The binder in this run covered a surface formed by two stretches of its target, a putative transcriptional regulator from Bacillota. One was a helix near the N terminus with a lysine-rich edge, and the other a helix-and-loop region near the C terminus, where acidic side chains sit among prolines and an isoleucine.

Target sequence: MQKRRNFFSACRKKKGKQKEVAKDLGISEVYVRMIENGTFNPGRDLMFKMSRYFDEPIEILFPDLYGSREKH

Starting design, an 86-residue minibinder: SMSEKVSEFLFSLLKLFSEIKEDLNNNDVRSAEEKLEQARRLFRNFDDGLDESEREELAQDRRAAPGAFERFERAIEAKARELAAQ

Here is the predicted structure of the unmutated complex.
Amino acid sequence: MQKRRNFFSACRKKKGKQKEVAKDLGISEVYVRMIENGTFNPGRDLMFKMSRYFDEPIEILFPDLYGSREKH
Amino acid sequence: SMSEKVSEFLFSLLKLFSEIKEDLNNNDVRSAEEKLEQARRLFRNFDDGLDESEREELAQDRRAAPGAFERFERAIEAKARELAAQ
């Protein structure tokens, strides 16, 4: 079951609105919203870009993806 | 409410993480250690206050926090060792 990424959401709110964060990251606002809500997964390059932007490790921002290998 | 309790926890924890990073950047190992201890206590108090339904809902976020504490603990120890060698 997909779940909202609550640490991501908190980090995003500290930086600004989804539109402003999207502009800073060079991606669409819709993409930011889907990632925050856990309905879409960023690719590896974007995941690390977001980690640098928020100054938080990917393990905190994407807890549903960290260490996950259950897909296999 | 669940949303308010969770929001307060997340903002407080992220603030402590930011302050620990700043302390390490300033070579203030003691302050970083104190703040990591505060972060662990904050998490325990939050986690102890959750019922079974809330624990399941927040399982992934709850799973991520201990790893962050371990990473900060290692970073603090590394900084302390670095400073002792100077």
């Amino acid at each position: 079951m997909q779940k909202r990424r609550n640490f991501f959401s908190a980090c995003r709110k500290k930086k600004g609105k989804q539109k402003e964060v999207a502009k800073d990251l060079g991606i669409s606002e819709v993409y930011v919203r889907m990632i925050e809500n856990g309905t879409f997964n960023p690719g590896r390059d974007l995941m690390f870009k977001m980690s640098r932007y928020f100054d938080e490790p990917i393990e905190i921002l994407f807890p549903d993806l960290y260490g996950s290998r259950e897909k296999h | 409410s669940m949303s308010e309790k969770v929001s307060e926890f997340l903002f407080s924890l992220l603030k402590l993480f930011s302050e620990i990073k700043e302390d390490l950047n300033n070579n203030d190992v003691r302050s970083a250690e104190e703040k990591l201890e505060q972060a662990r206590r904050l998490f325990r108090n939050f986690d102890d206050g959750l019922d079974e339904s809330e624990r399941e809902e927040l399982a992934q976020d709850r799973r991520a926090a201990p790893g962050a504490f371990e990473r900060f603990e290692r970073a603090i120890e590394a900084k302390a060792r670095e400073l002792a060698a100077q």

The binder presented its first and third helices to this surface. All structures and changes in binding described here were predicted by computer, and none was measured at the bench. Each design was made from the running best and compared with it, beginning with the starting sequence.

The first design was K21Y+A64R+R71K. Binder Lys21, in helix 1, had formed salt bridges with target Asp55 and Glu56 and a hydrogen bond to the Asp55 backbone. In helix 3, Ala64 had grazed target Glu59, Ile60 and Pro63, while Arg71 had paired with Glu59. The modelled interaction became much weaker, and the binder could no longer be placed reliably. Tyrosine cannot supply the charge that suited the acidic pair, and arginine may have crowded position 64, but the effects could not be separated.

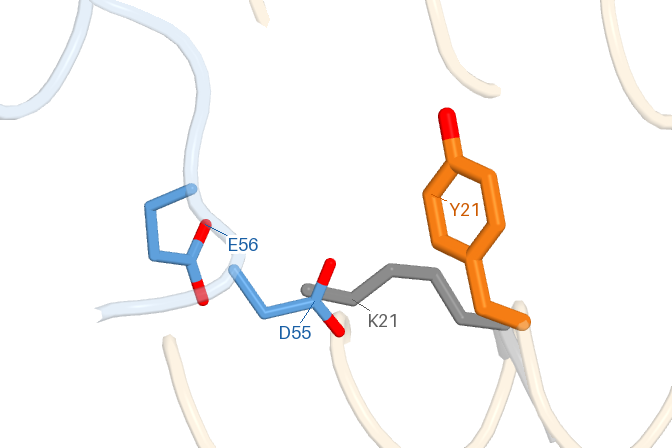
K21Y is shown near target Asp55 and Glu56, with the variant laid onto the earlier design's pose, the old side chain gray, the new one orange and target residues blue. Throughout, dashed lines are the polar contacts of just the one model drawn; some don't hold up in repeat predictions, and the text doesn't count them.

E57G+A68T altered two sites in helix 3, where binder Glu57 had brushed target Lys3 and Ala68 had packed against target Ile60. It scored below the starting design. Gly57 made a backbone hydrogen bond to target Asn6, but Thr68 kept only a glancing contact with Ile60. Both glycine and the branched threonine are poorer helix formers than the residues they replaced, which may have contributed.

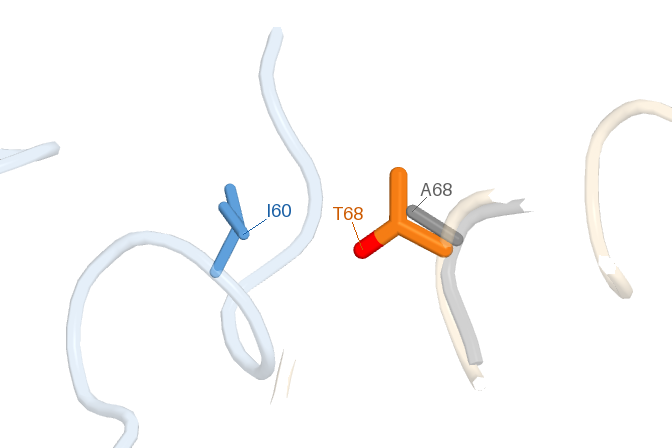
A68T is shown beside target Ile60.

L58V+A68T combined the same swap at the Ile60 contact with a change to binder Leu58, which had only skimmed target Asn6. The predicted interaction weakened. Val58 still skimmed Asn6, Thr68 now packed against Ile60, and the binder's Glu57 backbone gained a hydrogen bond to Asn6. These contacts did not explain the decline. Threonine at 68 was the common suspect in both designs, though it was never tested alone.

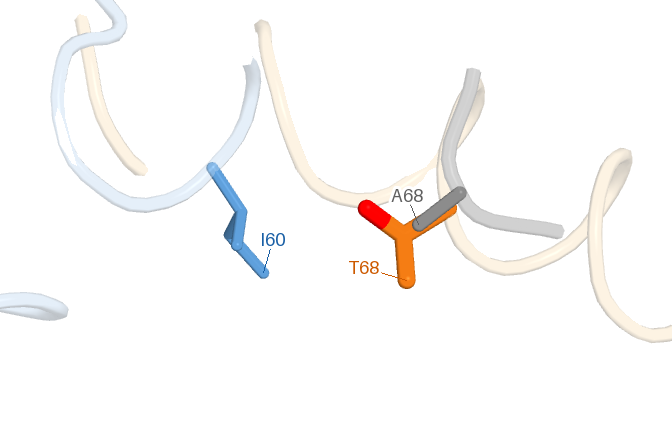
A68T is shown with target Ile60.

F17L replaced a helix 1 phenylalanine that had made only marginal contact with target Glu56. This design scored below the running best. Leu17 packed against target Ile60, binder Ala64 reached target Phe7 and Pro63, and binder Phe72 reached Pro57. In exchange, binder Leu14 lost target Ala10 and binder Asp61 lost its packing on Phe7. The smaller side chain seems to have let the helices settle differently, at the expense of their fit to the target's N-terminal helix.

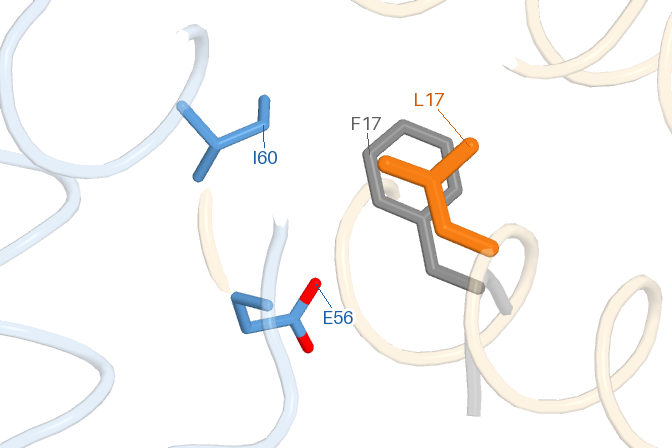
F17L is shown with target Glu56 and Ile60.

In D61S+R71F, both swaps fell on charged residues of helix 3. Binder Asp61 had hydrogen-bonded to target Asn6 and lain against Asn6 and Phe7, and Arg71 had formed the salt bridge to target Glu59. Predicted binding fell sharply, leaving no trustworthy arrangement of the two chains. Serine is shorter than aspartate and may not have reached Asn6, while phenylalanine offers nothing to a carboxylate. Either could have been responsible.

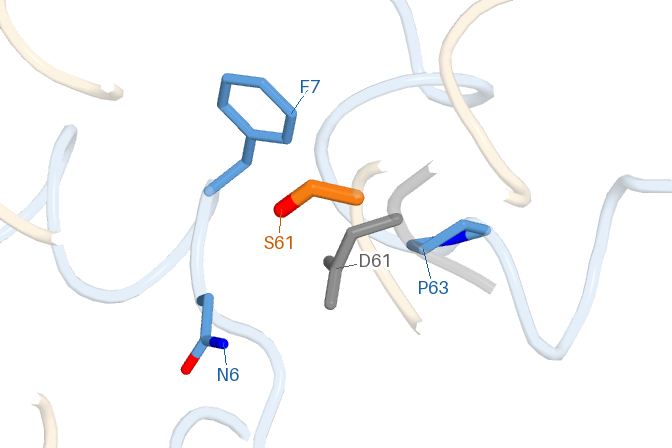
D61S is shown near target Asn6, Phe7 and Pro63.

L14I exchanged one isomer for another in the middle of helix 1, where binder Leu14 had packed against target Phe7, Ala10, Cys11 and Glu56. The modelled interaction got weaker and the binder's position became uncertain. Isoleucine branches closer to the backbone than leucine does, and that shape apparently fitted poorly among the neighbors it had in the starting design.

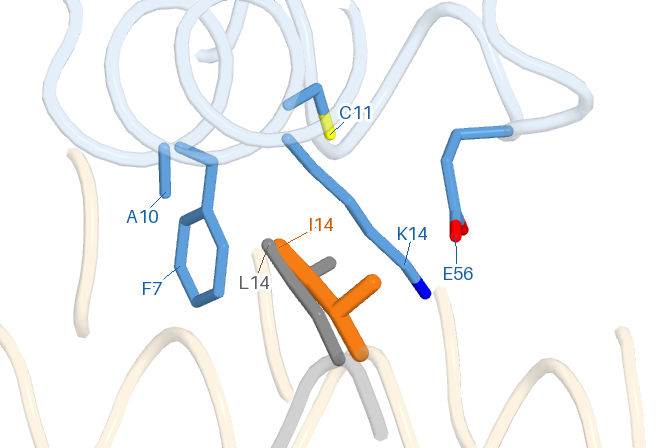
L14I is shown with target Phe7, Ala10, Cys11, Lys14 and Glu56.

L13H+L58E+Q60M involved both contact helices. Binder Leu13 had rested on target Phe7, Leu58 had brushed Asn6, and Gln60 had lain against Pro63 and Asp64. The design scored far below the running best and gave no dependable pose. A polar histidine would be a poorer partner than leucine for the Phe7 ring, although the other two swaps may have shared the blame.

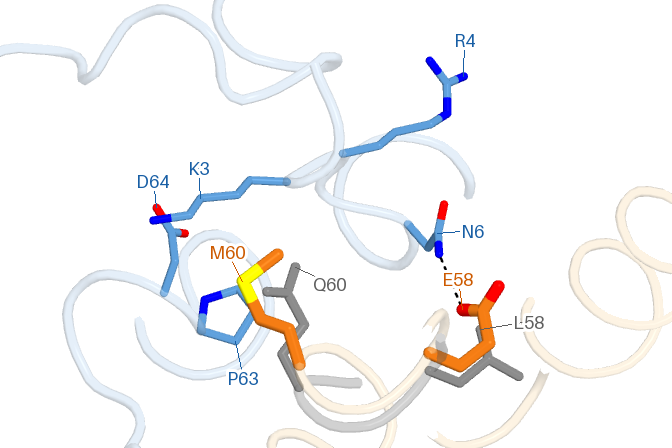
Q60M and L58E are shown with target Lys3, Arg4, Asn6, Pro63 and Asp64.

L10A+A68I shrank one side chain and enlarged another. Binder Leu10 had covered target Asn6 and Phe7, and Ala68 had sat against Ile60. The computed interaction was much weaker, with no convincing placement of the binder. Alanine probably left part of Phe7 uncovered, and isoleucine may have been too bulky at 68, in keeping with the threonine designs.

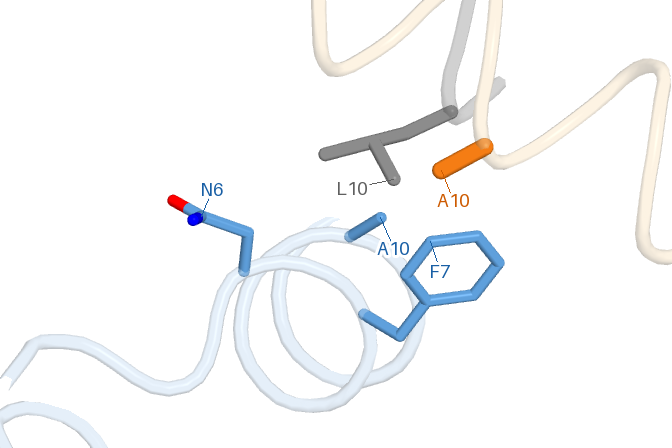
L10A is shown near target Asn6, Phe7 and Ala10.

F11M+S31G+Q60D made one swap in each helix. Binder Phe11 had packed against target Ala10, Lys13 and Lys14, Ser31 had no consistent target contact, and Gln60 had lain against Pro63 and Asp64. The modelled interaction got stronger, and this became the running best. Met11 retained Ala10 and Lys14, Asp60 retained Pro63 and Asp64, and Gly31 remained out of contact. Binder Ala65 now also packed against target Phe7. A flexible methionine may have let the helices close more snugly around that ring, but no single swap could be credited.

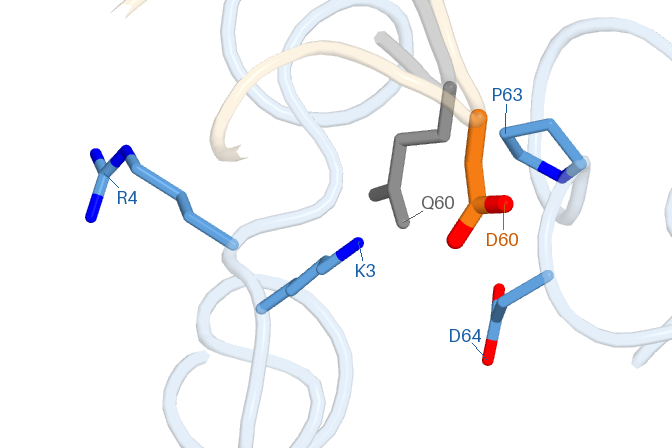
Q60D is shown with target Lys3, Arg4, Pro63 and Asp64.

M11W+R63V changed the new methionine, which lay on target Ala10 and Lys14, together with binder Arg63, which had grazed target Ser68. It scored below the running best. Trp11 packed only on Lys14, and Val63 made no lasting contact. Hydrogen bonds also disappeared between binder Ser18 and target Lys14, and between binder Asp61 and the backbone of Asn6 and Phe7. The large indole may have propped the binder away from the target helix.

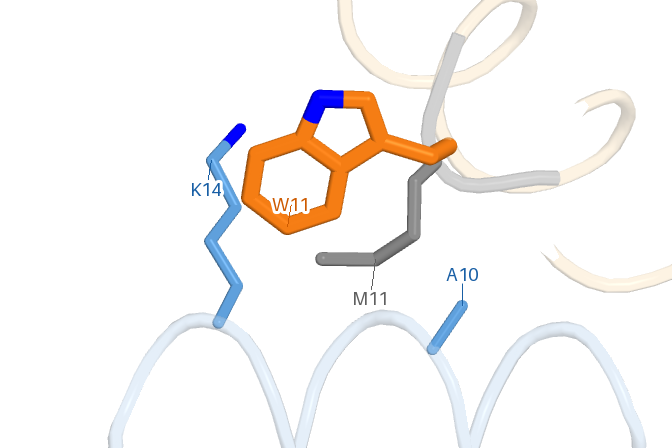
M11W is shown beside target Ala10 and Lys14.

Next came L10E+M11Q+E57R. Binder Leu10 had covered target Asn6 and Phe7, Met11 had covered Ala10 and Lys14, and Glu57 had just reached Lys3. The predicted interaction weakened greatly. Glu10 stayed against Asn6 and Phe7, but Gln11 and Arg57 held no steady contact, and the same Ser18 and Asp61 hydrogen bonds were lost. New packing by binder Phe9 and Ala64 on target Phe7, and by Phe17 on Ile60, did not compensate. Putting a carboxylate against an aromatic ring while making its neighbor polar was probably costly.

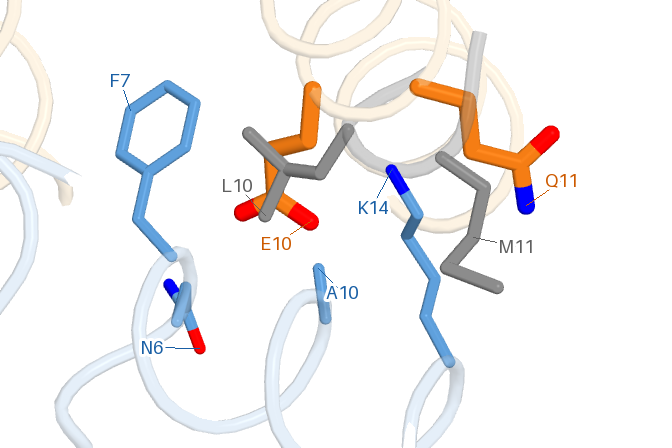
L10E and M11Q are shown with target Asn6, Phe7, Ala10 and Lys14.

F17K+D60F+D61Q replaced binder Phe17, lightly in contact with target Phe7 and Glu56, and two adjacent aspartates. Asp60 had lain on target Pro63 and Asp64. Asp61 had packed on Asn6 and Phe7, hydrogen-bonding to the backbone of both and to the Asn6 side chain. This design scored far below the running best, and its docking was unreliable. A short carboxylate is well suited to accepting backbone hydrogen bonds near the start of a helix, and the longer, neutral glutamine may have failed to do so. The charge introduced at 17 and the bulk at 60 could also have hurt.

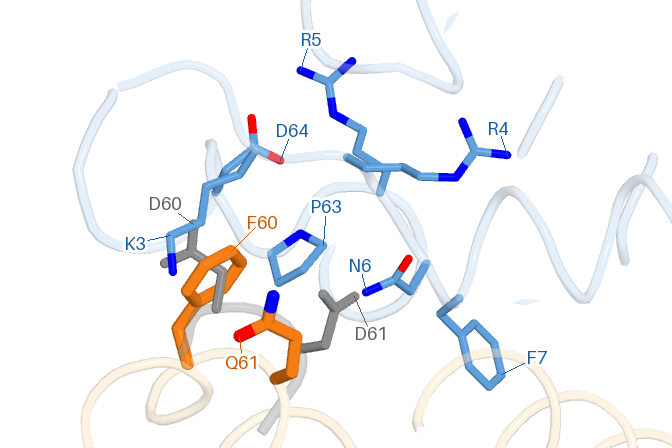
D60F and D61Q are shown near target Asn6, Phe7, Pro63 and Asp64.

L10F+K15E stayed within helix 1, where binder Leu10 had packed on target Asn6 and Phe7 and Lys15 had no regular partner. Predicted binding strengthened, and both swaps were carried forward. Phe10 kept both contacts, and Glu15 formed a salt bridge with target Lys14. Binder Asp60 gained another with target Arg69, while Ala64 lost Ile60 and Ala65 lost Phe7. An aromatic partner for Phe7 and an acid beside the target's lysines both made chemical sense, but their contributions were not isolated.

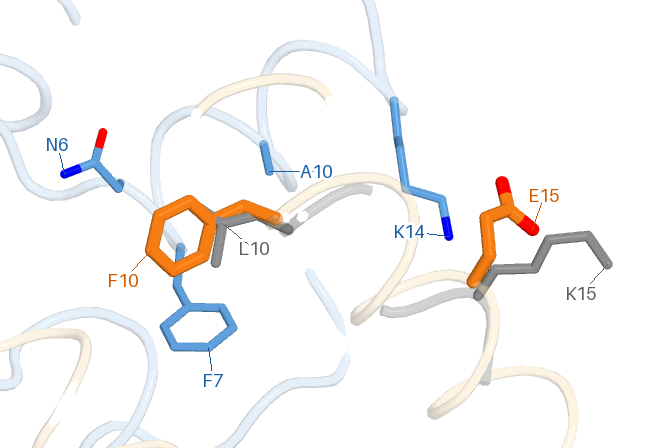
L10F and K15E are shown with target Asn6, Phe7, Ala10 and Lys14.

In K21R+L58Q+R63K, binder Lys21 had been engaging target Asp55 and Glu56, Leu58 had been skimming Asn6, and Arg63 had sat near the like charge of target Arg69. The modelled interaction got much weaker. Arg21 paired with Glu56 but lost both links to Asp55. Gln58 gained a hydrogen bond to Asn6, Lys63 had no stable contact, and binder Asp60 lost Arg69. This suggested that positive charge alone was insufficient at 21, where lysine's compact tip could serve both acids and the backbone.

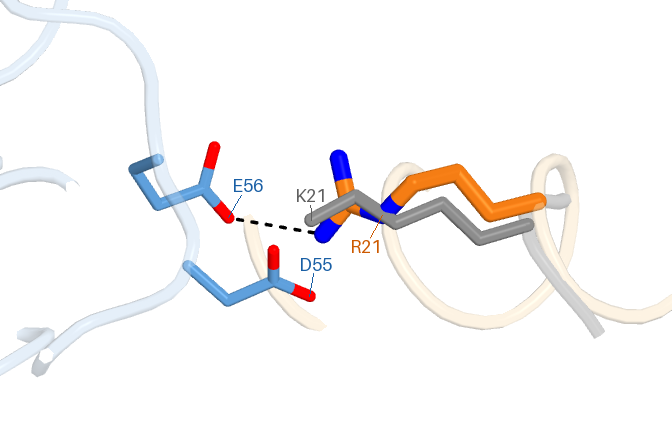
K21R is shown with target Asp55 and Glu56.

E15N+L58V changed the binder glutamate paired with target Lys14 and the leucine at the edge of Asn6. It scored about level with the running best and was not kept. Asn15 only brushed Lys14, and Val58 still brushed Asn6. Binder Leu14, Phe17 and Arg71 gained packing on target Lys14, Phe7 and Pro57, respectively, while Met11 lost Lys14, Asp60 lost Arg69 and Asp61 lost its packing on Phe7. The salt bridge at 15 thus seemed dispensable, or at least replaceable by other contacts.

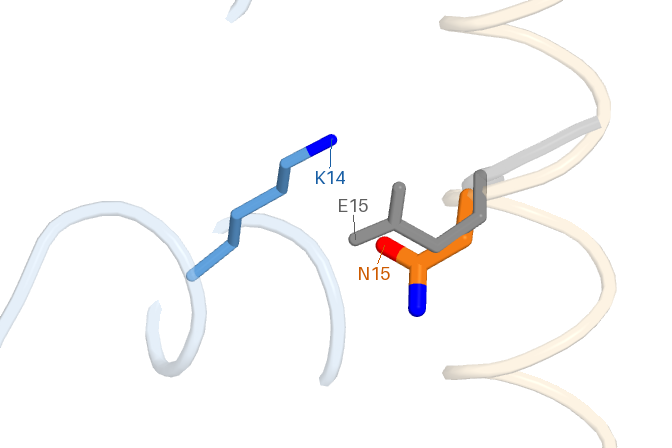
E15N is shown beside target Lys14.

E57D shortened a binder side chain that had scarcely reached target Lys3. The predicted interaction was essentially unchanged, and Glu57 stayed. Aspartate made the same faint contact with the same charge, so chain length probably mattered little at this edge of the interface.

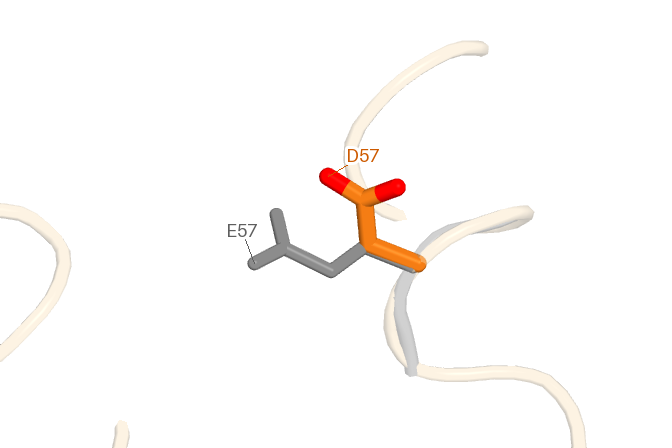
E57D is shown with no target residue close enough to be drawn.

L14V trimmed the binder leucine that packed against target Phe7, Ala10, Cys11 and Glu56. The design scored above the running best and replaced it. Val14 kept the first three contacts and gave up Glu56. Binder Phe17 and Ala65 both came to pack on Phe7, although Met11 lost Lys14 and Asp60 lost Arg69. As the only swap, valine earned the credit, perhaps because it let its neighbors gather around Phe7 in a binder that now carried Phe10 and Met11.

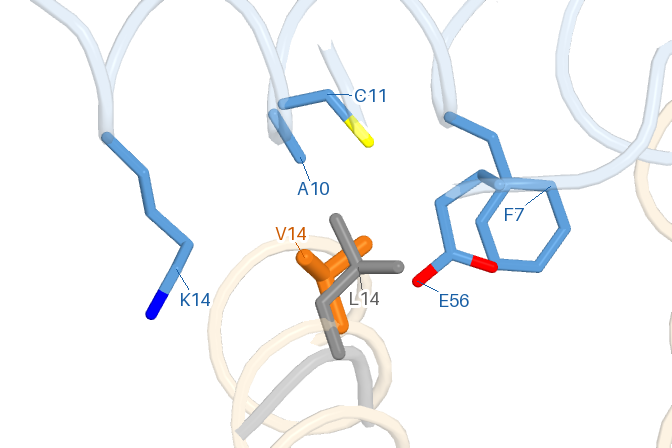
L14V is shown with target Phe7, Ala10, Cys11, Lys14 and Glu56.

F9L+V14I+E77K changed that valine, on target Phe7, Ala10 and Cys11, along with binder Phe9 and Glu77, neither of which had a steady target contact. The modelled interaction grew stronger, making this the running best. Ile14 kept valine's contacts and regained Glu56, and binder Val6 packed against target Asn6. Leu9 and Lys77 stayed clear of the target. Because isoleucine at 14 had scored below leucine in the starting design, its fit probably depended on the surrounding swaps, and indirect effects from 9 or 77 could not be excluded.

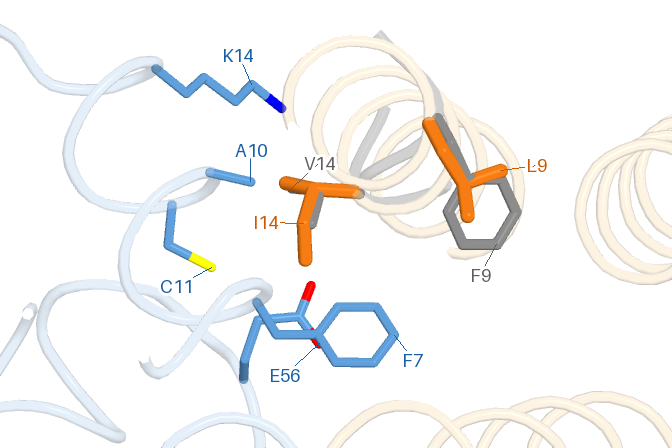
V14I and F9L are shown with target Phe7, Ala10, Cys11, Lys14 and Glu56.

R71T replaced a helix 3 arginine that by now only grazed target Pro57, Glu59 and Ile60. Predicted binding held about steady, and the swap was not adopted. Thr71 made no consistent contact, suggesting that this position, with its original salt bridge already gone, contributed little.

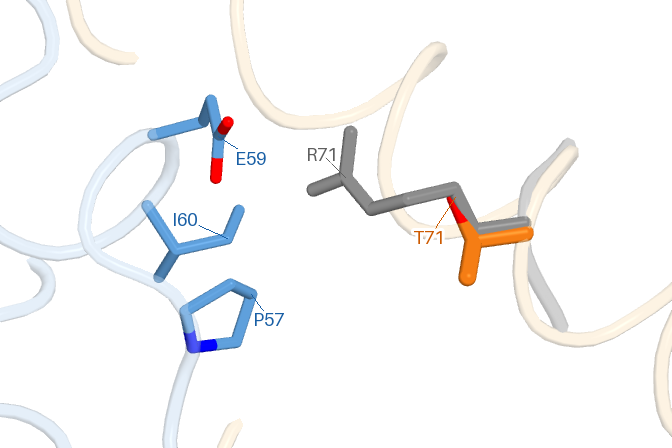
R71T is shown near target Pro57, Glu59 and Ile60.

The best design overall therefore carried F9L+L10F+F11M+L14I+K15E+S31G+Q60D+E77K. It scored far above the starting design, and its interface was predicted with confidence.

Final sequence: SMSEKVSELFMSLIELFSEIKEDLNNNDVRGAEEKLEQARRLFRNFDDGLDESEREELADDRRAAPGAFERFERAIKAKARELAAQ

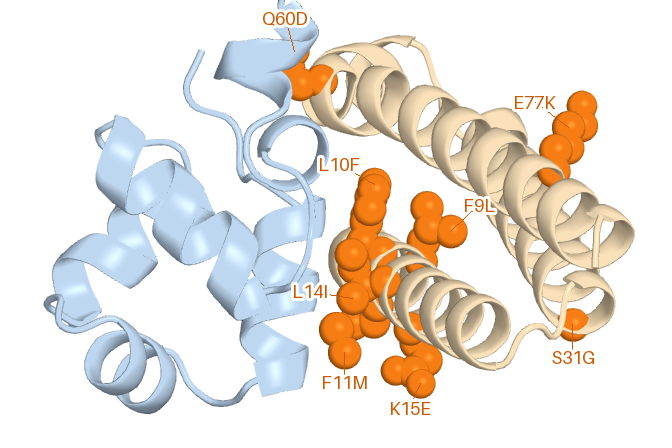
The whole final complex is shown with the target pale blue, the binder pale orange and the side chains that differ from the start as orange spheres.

For this target, the predictions favored above all a close nonpolar fit around Phe7 and its neighbors Ala10 and Cys11. The binder supplied it with phenylalanine at 10, flexible methionine at 11, leucine at 13, valine or isoleucine at 14 and phenylalanine at 17, with the best shape at 14 depending on its surroundings. From helix 3, small alanines at 65 and 68 lay against target Phe7 and Ile60.

Around that core, the predictions favored binder Lys21 facing target Asp55 and Glu56, and binder Asp61 hydrogen-bonding to Asn6. Every design that replaced either was predicted to bind far more weakly, though always with other swaps present. Binder Ser7 and Ser18 hydrogen-bonded to target Lys13 and Lys14, and Asp60 lay against Pro63 and Asp64, while binder positions 15, 57 and 71 tolerated the swaps N, D and T in that order. The changes to avoid, mostly inferred from combined swaps, were polar or charged side chains in the nonpolar cluster, alanine at 10, tryptophan at 11, leucine at 17 and branched residues at 68.